The target was epoxyqueuosine reductase QueH from Desulfobulbaceae.

Target sequence: MTKLLLHVCCAPCAVYPTDFLLIRNYDITLFFYNPNIHPFREFQKRKESVEIFAENHNLPVLIDVQYRLTEFIRSVVFREKSRCSVCQQMRIKETALFAKNNGFDAFSTSLLYSKYQNHEEIRQQCLDLSKSLGIQFFYHDFREGWKIGIESSIAQGLYRQSYCGCIYSEQDRYDKSLRKKGKDNGEHDRSGYQQ

Starting nanobody, numbered sequentially along the chain: EVQLQESGGGLVQAGGSLRLSCAASGSTLSKYWNGWYRQAPGKQREVVAVITTDGTKIYVDSVKGRFTISRDNAKNTVYLQMNSLKPEDTAVYYCNVSDDDFGFYEEWGKGTLVTVSS

A model of the two together, with the target as the first chain:
């Protein structure tokens, strides 16, 4: 069986990619490395939810327990408009490096499940890391399972997050003074979806 | 902005029923996912039921067959019919609106207490 390290950002986003890979007889280990999640209580909730998900599915999971606020902020200072690319690279690079150095055959990411992130940029970042590090990147367009993954995550009672994860996306979500002046029914600000 | 008000909570014996209502103003509920969540003392808020913009109804496994979510678009109101209630259903119940699972738009009601005695 192919040993695959799967980066996961959260439990709900892990559901469909995990099911997809298990049905195809991959030997998966979940990898929780998300220096972008703020504030601390949200980080704890997402970490705990991934631990519960892994336990319920009898999957091995590797957890970065560090709350990496300073590291993330320093990486995106003066780059806030393009922060999502930096954020994705931080998580994907660590996943690829860990897979290379710890006897995995391949890596992938639950970021490929998101309808709201720049899928082609994530794919290209993964391909570039695969080439430069000599570790196989397993590509699949997990967006095909968006609805199925949501329905299953709700049925399982998984913690449901309200914003992408970073403090900037938290501000975009909750700071109504930034959202708009004109009122339009159904209009909303979607931080991280601009691309 | 959408404003949400829950009603219908109370004290009920195990095996009983309650119907929760969530009336909305300021926007049309059918533009959004509508959810019922609950929070027991000392626990995280957890999803109970969701109705999507296309009318798909999704339930956490622990309430399937006992609870029913519905929406009345003419009254701009979402309901939670709770049957065969158990003591473990005791919680503050919140309704919300959001735009999807990773919803970057979200508004919550103030909650209504449901107490199920054994």
């Amino acid at each position: 069986m192919t040993k695959l390290l799967l980066h996961v950002c959260c439990a709900p986003c892990a559901v469909y990619p995990t099911d997809f890979l298990l049905i195809r007889n991959y030997d998966i280990t979940l990898f929780f490395y998300n220096p972008n999640i703020h504030p601390f209580r949200e980080f704890q909730k997402r970490k705990e939810s991934v631990e519960i998900f892994a336990e319920n599915h009898n999957l091995p999971v590797l957890i970065d327990v560090q709350y990496r606020l300073t590291e993330f902020i320093r990486s995106v200072v003066f780059r806030e408009k393009s922060r999502c690319s930096v954020c994705q690279q931080m998580r994907i690079k660590e996943t690829a490096l860990f897979a290379k150095n710890n006897g995995f055959d391949a890596f992938s990411t639950s970021l490929l499940y998101s309808k709201y992130q720049n899928h082609e940029e994530i794919r290209q970042q993964c391909l570039d890391l695969s080439k430069s590090l000599g570790i196989q990147f397993f590509y699949h367009d997990f967006r095909e399972g968006w609805k199925i993954g949501i329905e299953s995550s709700i049925a399982q009672g998984l913690y449901r997050q309200s914003y992408c994860g970073c403090i900037y996306s938290e501000q975009d979500r909750y700071d109504k003074s930034l959202r708009k002046k004109g009122k339009d029914n159904g209009e909303h600000d979607r931080s991280g979806y601009q691309q | 902005e959408v404003q949400l008000q829950e009603s219908g909570g109370g004290l009920v014996q195990a095996g009983g029923s309650l119907r929760l209502s969530c009336a909305a103003s300021g926007s049309t509920l059918s533009k959004y996912w509508n959810g019922w969540y609950r929070q027991a003392p000392g626990k995280q808020r957890e999803v109970v039921a969701v109705i999507t913009t296309d009318g798909t109804k999704i339930y956490v496994d622990s309430v399937k067959g006992r609870f029913t979510i519905s929406r009345d678009n003419a009254k701009n109101t979402v309901y939670l019919q709770m049957n065969s209630l158990k003591p473990e259903d005791t919680a503050v119940y919140y309704c919300n609106v959001s735009d999807d699972d990773f919803g970057f738009y979200e508004e919550w009601g103030k909650g209504t207490l449901v107490t199920v005695s054994s």

All structures and outcomes were computed rather than measured, and each effect was inferred by comparing predicted interfaces.

## Variant 1: G26E

G26E replaced a glycine in the binder's CDR1 that had no consistent contact with the target. In predicted binding, the mutation left the binder on par with the starting design, and it was not kept. Glu26 also made no lasting contact, which probably explained the indifference. Elsewhere, binder Glu1 settled against target Lys176, and binder Phe102 left target Cys13.

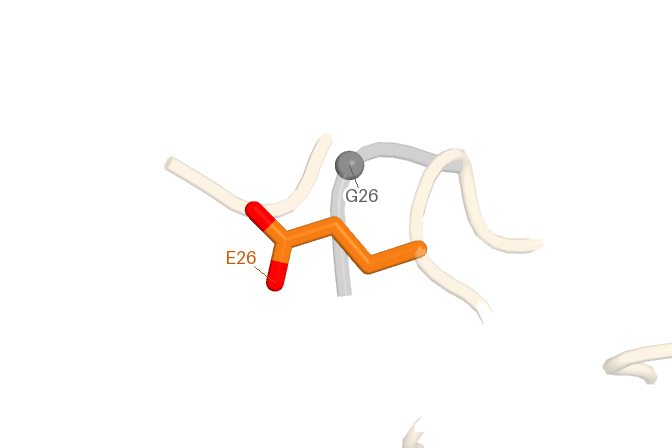
G26E is shown with the old residue in gray and the new in orange; target residues are blue in close-ups, but none is near enough to appear here. Throughout, dashed lines are the polar contacts of just the one model drawn; the text counts only contacts that most of the models share.

## Variant 2: V50W, Y59V, F102V

V50W and Y59V changed CDR2, where Val50 rested on target Ile154 and Tyr59 grazed Ile154 and Ala155. F102V changed a CDR3 residue that lay against target Cys13 and Gln161. The predicted affinity trailed that of the starting design by a wide margin, and the mutations were dropped. The binder could not be placed reliably, so no new contacts could be assigned. Tryptophan may have been too bulky beside target Ile154, but the three effects could not be separated.

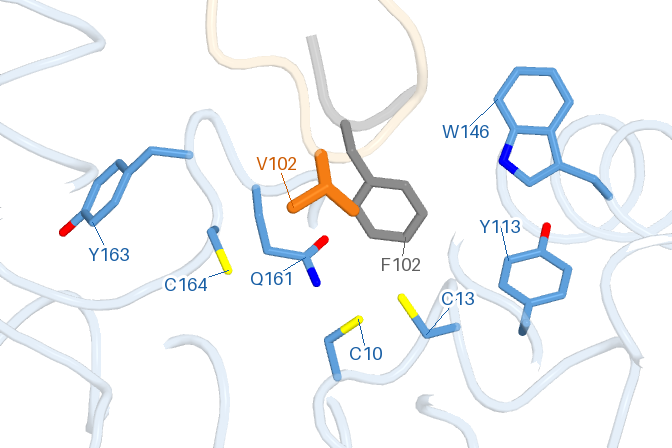
F102V is shown with nearby target residues, including Cys13, Trp146 and Gln161.

## Variant 3: K31R, E107F

K31R altered a CDR1 lysine with no regular target partner, and E107F removed a CDR3 glutamate that formed a salt bridge with target Lys176. Against the starting design, the pair was predicted to lose on binding and was discarded. Arg31 remained unengaged, Phe107 leaned on target Lys176, and binder Phe102 again left target Cys13. Trading a charge pair for nonpolar contact was the likelier cause, although E107F was not tested alone.

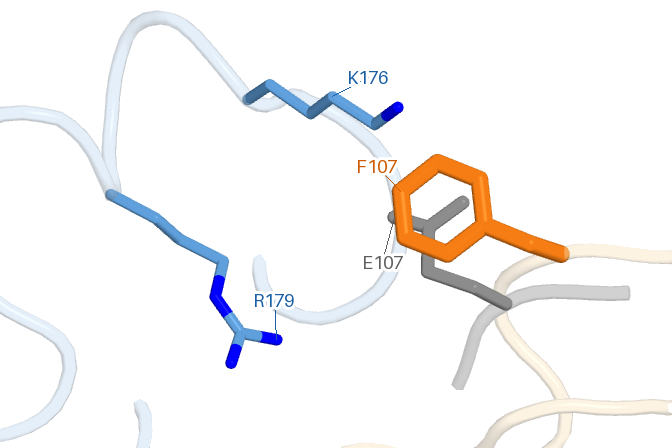
E107F is shown with target Lys176 and Arg179.

## Variant 4: F102G, E106S

F102G removed the CDR3 ring that touched target Cys13 and Gln161. E106S shortened a glutamate that hydrogen-bonded to target Ser162 and formed a salt bridge with Arg173. With both in place, the binder roughly matched the starting design in predicted binding, and neither was retained.

The binder shifted on the target. Ser106 only brushed target Arg173 and Tyr174, and binder Gly103 lost its backbone bond to Arg173. New interactions may have compensated: binder Tyr37 and the Gly102 backbone bonded to target Arg160, binder Asp99 paired with target Arg173, and binder Asp101 made a backbone hydrogen bond with target Trp146.

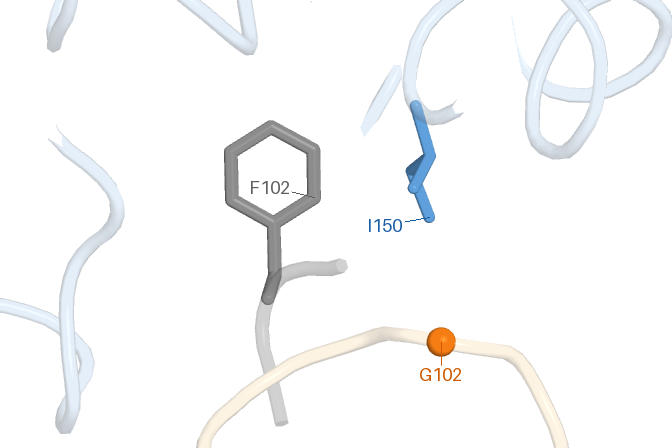
F102G is shown near target Ile150, with the old binder laid onto the new pose.

## Variant 5: D99S, Y105S

D99S and Y105S both lay in CDR3, where Asp99 had no stable target contact and the Tyr105 backbone hydrogen-bonded to target Arg173. The variant was predicted to bind about as strongly as the starting design, which remained the best design so far. Ser99 lightly touched target Tyr116, and Ser105 kept only marginal contact with target Arg173. Neither original side chain appeared essential in this setting.

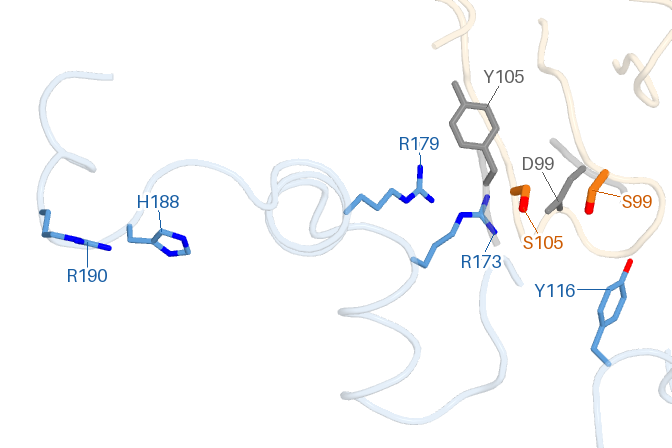
Y105S and D99S are shown with target residues including Tyr116, Arg173 and Arg179.

## Variant 6: F102K, G103M

F102K replaced the CDR3 phenylalanine lying on target Cys13 and Gln161, while G103M added a side chain where glycine had offered a backbone hydrogen bond to target Arg173. In predicted binding, the pair made the binder superior to the starting design, and both were carried forward.

Lys102 lay along target Arg160 and hydrogen-bonded to its backbone. Met103 nestled against target Ser162, Tyr163, Cys164 and Tyr193. Both new residues made backbone bonds to target Arg173, and binder Asp100 gained one to target Arg160. The flexible, nonpolar methionine probably filled space that glycine had left empty, while lysine supplied a long chain with a polar tip.

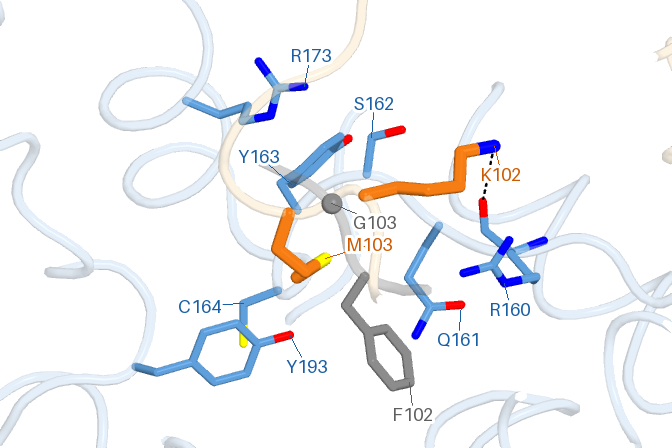
F102K and G103M are shown with target residues including Arg160, Ser162, Tyr163 and Arg173, with the old binder laid onto the new pose.

## Variant 7: M103G, F104R

M103G removed the methionine seated against target Ser162, Tyr163, Cys164 and Tyr193. F104R replaced its CDR3 neighbor, which rested on target Tyr116 and Arg190. The expected affinity fell below that of the best design so far, and the pair was rejected. In a shifted pose, Gly103 kept only the backbone bond to target Arg173, and Arg104 made one to target Arg179. Binder Asp100 and Lys102 also lost contacts with target Arg160, suggesting that the loop had come loose.

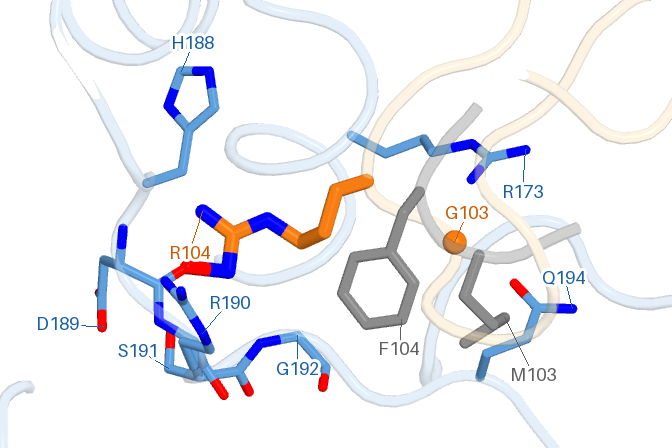
F104R and M103G are shown with target residues including Arg173, Asp189 and Arg190.

## Variant 8: F104R

F104R alone replaced the ring that touched target Tyr116 and Arg190. Against the best design so far, it was predicted to win on binding, and it was adopted. Arg104 lay against target Tyr116, where its flat, charged end could suit an aromatic ring, although the contacts did not clearly explain the gain. This variant differed from variant 7 only in retaining Met103, which tied the earlier loss to M103G.

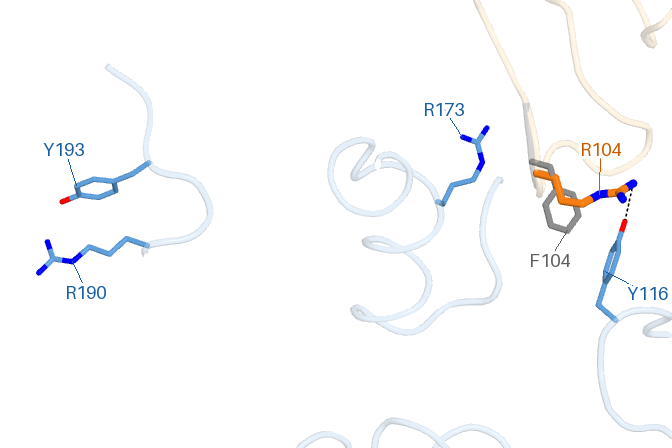
F104R is shown with target Tyr116, Arg173, Arg190 and Tyr193.

## Variant 9: R104G

R104G removed the side chain resting on target Tyr116. With this mutation, the binder underperformed the best design so far in the prediction, so arginine stayed. Gly104 formed a backbone hydrogen bond to target Arg173, but this apparently did not make up for the lost side-chain contact. Glycine may also have made the loop more flexible.

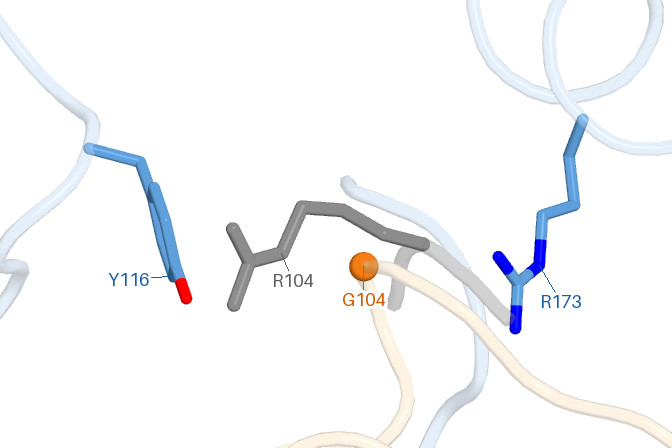
R104G is shown with target Tyr116 and Arg173.

## Variant 10: I58L, Y59P, Y105F

I58L and Y59P changed CDR2, where Ile58 lay on target Glu151 and Ile154, and Tyr59 skimmed Ile154 and Ala155. Y105F removed the hydroxyl from a CDR3 residue at the edge of target Arg173. The variant was predicted to bind more strongly than the best design so far, and all three mutations were kept.

Each new residue had the same partners as its predecessor. Binder Asp61 gained contact with target Ala155, while binder Asp100 left target Trp146 and Ile150, and binder Met103 left target Gln161. These changes did not account for the improvement. Proline may have stiffened the backbone beside the target helix, but its effect was not isolated.

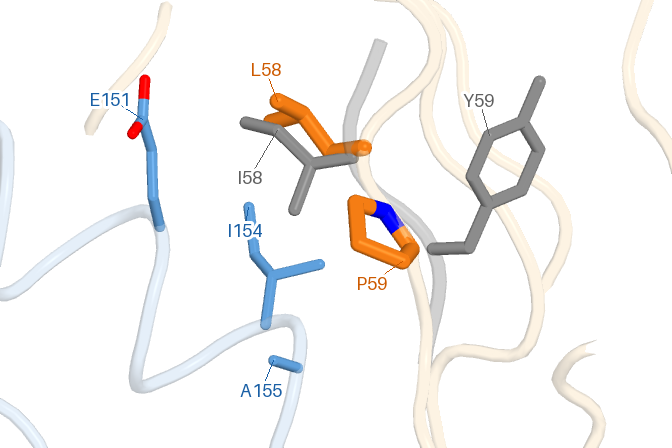
I58L and Y59P are shown with target Glu151, Ile154 and Ala155.

## Variant 11: K102Y, M103G

K102Y replaced the lysine lying along target Arg160, and M103G removed the methionine that now touched target Tyr116, Ser162 and Tyr163. In predicted binding, the pair made the binder far inferior to the best design so far, and it was set aside.

Tyr102 rested on target Arg160 and Gln161, but Gly103 hardly reached the target. Both positions lost their backbone bonds to target Arg173, which turned to binder Phe105 and Glu106, and binder Asp100 lost its bond to target Arg160. Removing methionine probably contributed, as in variant 7, though tyrosine may have added to the cost.

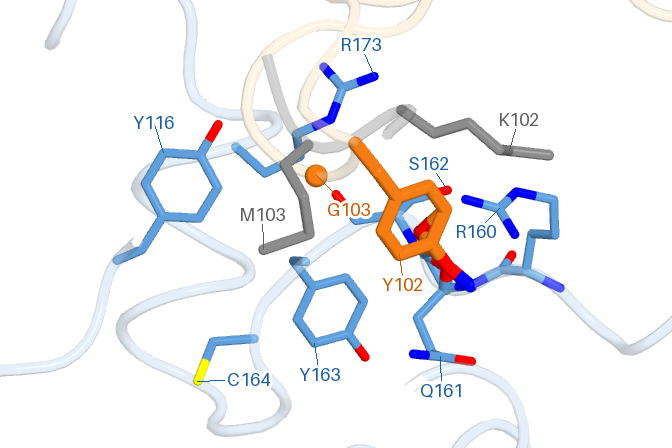
K102Y and M103G are shown with target residues including Arg160, Gln161, Ser162 and Arg173.

## Variant 12: D100G

D100G replaced a CDR3 aspartate that made a backbone hydrogen bond with target Arg160. Its predicted affinity lagged far behind that of the best design so far, and it was not kept. Gly100 had no persistent contact, binder Asp101 swung from target Tyr116 toward Trp146 and Ile150, and binder Lys102 slipped off target Arg160. Because glycine can also make backbone bonds, the aspartate side chain probably helped to position the loop, perhaps through attraction to the nearby target arginine.

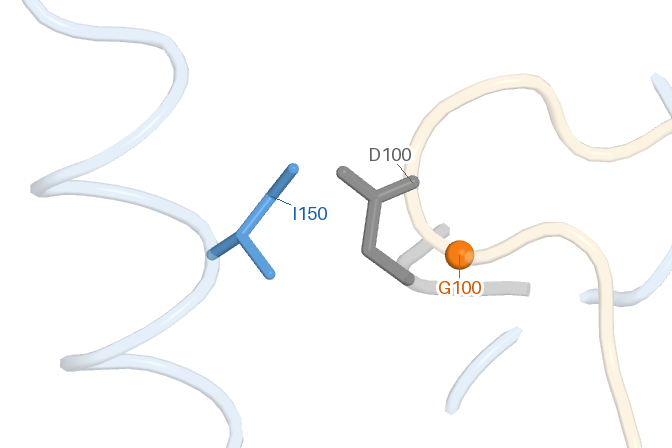
D100G is shown with target Ile150.

## Variant 13: K102R, F105Y

K102R exchanged basic residues at the position touching target Arg160 and Arg173. F105Y restored the hydroxyl on a ring that grazed target Arg173. Against the best design so far, the pair was predicted to tie on binding and was not adopted. Arg102 preserved the lysine's contacts and hydrogen-bonded to the backbone of target Arg160, while Tyr105 stayed peripheral. Binder Glu106 lost its bond to target Ser162. Either long, basic side chain seemed to suit position 102.

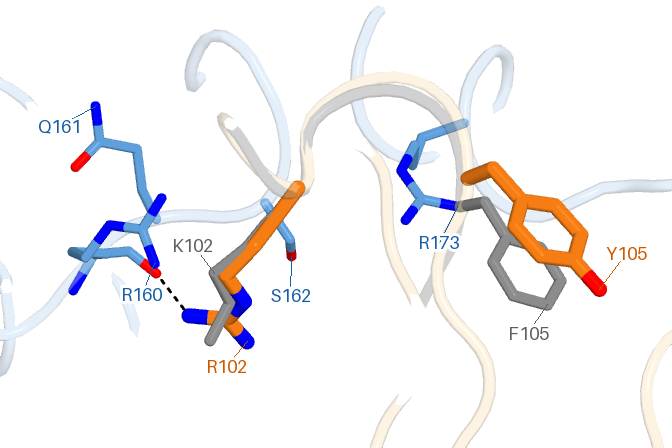
K102R and F105Y are shown with target Arg160, Gln161, Ser162 and Arg173.

## Variant 14: D100N, F105L

D100N neutralized the aspartate that made a backbone bond with target Arg160, and F105L replaced the ring just touching target Arg173. With both present, the binder was predicted to perform far below the best design so far, and they were discarded. Leu105 remained marginal, but Asn100 lost steady contact. Binder Asp101 also left target Trp146, and binder Met103 left target Tyr116. Together with D100G, this suggested that the charge at position 100 mattered, although F105L could have contributed.

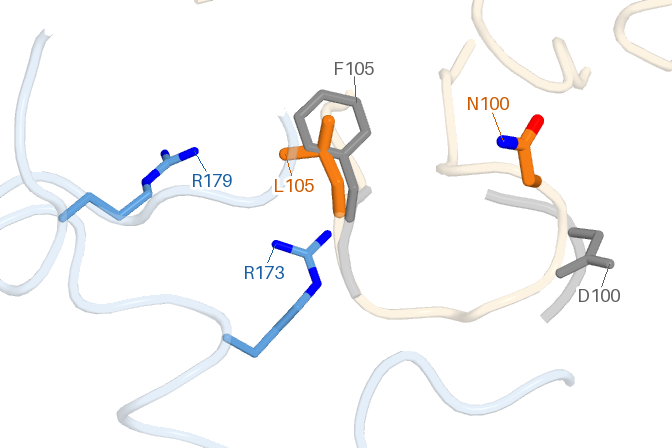
D100N and F105L are shown with target Arg173 and Arg179, with the old binder laid onto the new pose.

## Variant 15: E106Y

E106Y replaced the CDR3 glutamate that hydrogen-bonded to target Ser162. The variant was predicted to bind much less strongly than the best design so far and was rejected. Tyr106 lay against target Arg173, while binder Met103 lost target Tyr116 and Ser162, and binder Asp100 lost its bond to target Arg160. Since serine had been tolerated in variant 4, albeit in another pose, the bulky ring may have displaced the loop, beyond any cost of losing the acid.

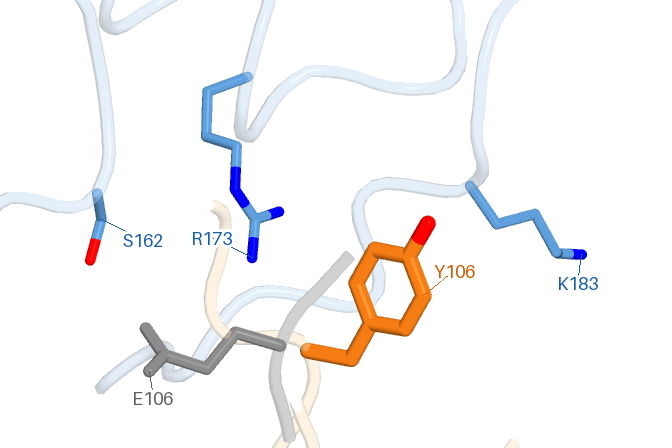
E106Y is shown with target Ser162, Arg173 and Lys183.

## Variant 16: L58V

L58V shortened the CDR2 side chain resting on target Glu151 and Ile154. In predicted binding, it left the binder level with the best design so far, and leucine was retained. Val58 reached the same two residues, suggesting that a smaller aliphatic group sufficed. Other changes may have cancelled out: binder Asp54 paired with target Lys147 and binder Asp100 regained target Trp146 and Ile150, while binder Asp101 and Met103 left target Tyr116.

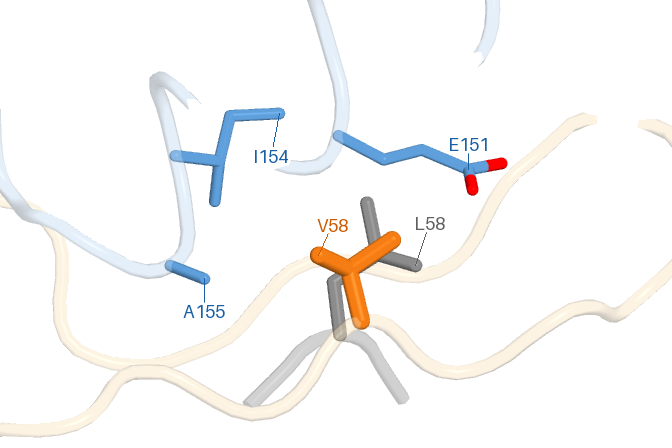
L58V is shown with target Glu151, Ile154 and Ala155.

## Variant 17: K102Y, M103G, F105Y

K102Y and M103G again replaced the CDR3 residues spanning target Tyr116, Arg160, Ser162, Tyr163 and Arg173, this time with F105Y at the fringe of Arg173. The expected affinity fell far short of that of the best design so far, and none was kept. All three new residues made only glancing contact, and binder Asp100 lost its bond to target Arg160. A salt bridge from binder Glu106 to target Arg173 appeared, as in variant 11, but again seemed unable to replace the contacts of Lys102 and Met103.

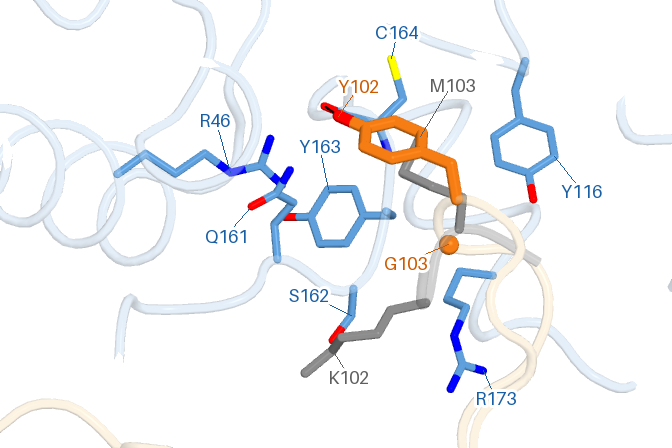
K102Y and M103G are shown with target residues including Gln161, Ser162, Tyr163 and Arg173, with the old binder laid onto the new pose.

## Final design

The best design overall was variant 10, which carried I58L, Y59P, F102K, G103M, F104R and Y105F. Its interface was modelled with confidence, and it was predicted to bind far better than the starting nanobody.

Final sequence: EVQLQESGGGLVQAGGSLRLSCAASGSTLSKYWNGWYRQAPGKQREVVAVITTDGTKLPVDSVKGRFTISRDNAKNTVYLQMNSLKPEDTAVYYCNVSDDDKMRFEEWGKGTLVTVSS

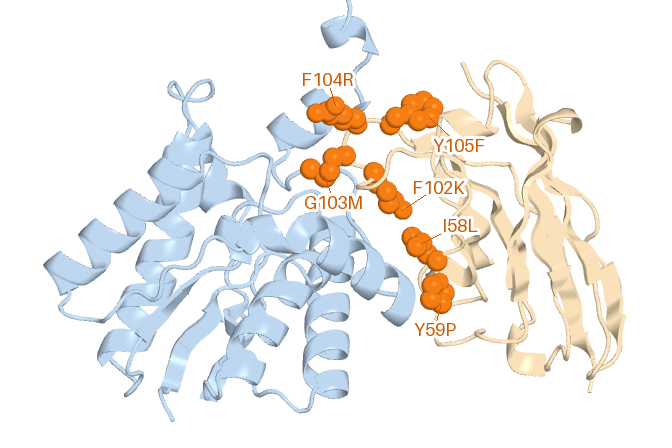
The whole final complex is shown with the target in pale blue, the binder in pale orange and the side chains that differ from the start as orange spheres.

The predictions favored a CDR3 fitted against the target loop from Arg160 to Tyr163, with backbone hydrogen bonds to target Arg160 and Arg173. In the binder, this called for aspartate at 100, lysine or arginine at 102, methionine at 103 and arginine at 104. Binder Asp101, never mutated, engaged target Tyr116 and Trp146, and binder Glu106 bonded to target Ser162. Position 105 appeared permissive.

A second, largely nonpolar patch centered on target Ile154, met by binder Trp33, Val47, Val50, Val60 and a branched aliphatic residue at 58. Proline at 59 belonged to a favorable combination. Hydrogen bonds from binder Gln44 to target Glu48 and from the binder Asp61 backbone to target Ala155 completed the interface.

The predictions argued against glycine at binder positions 100, 103 or 104 and against tyrosine at 106. Asparagine at 100, tyrosine at 102 and phenylalanine at 107 also fared poorly, as did the V50W, Y59V and F102V set, but these were tested only in combination.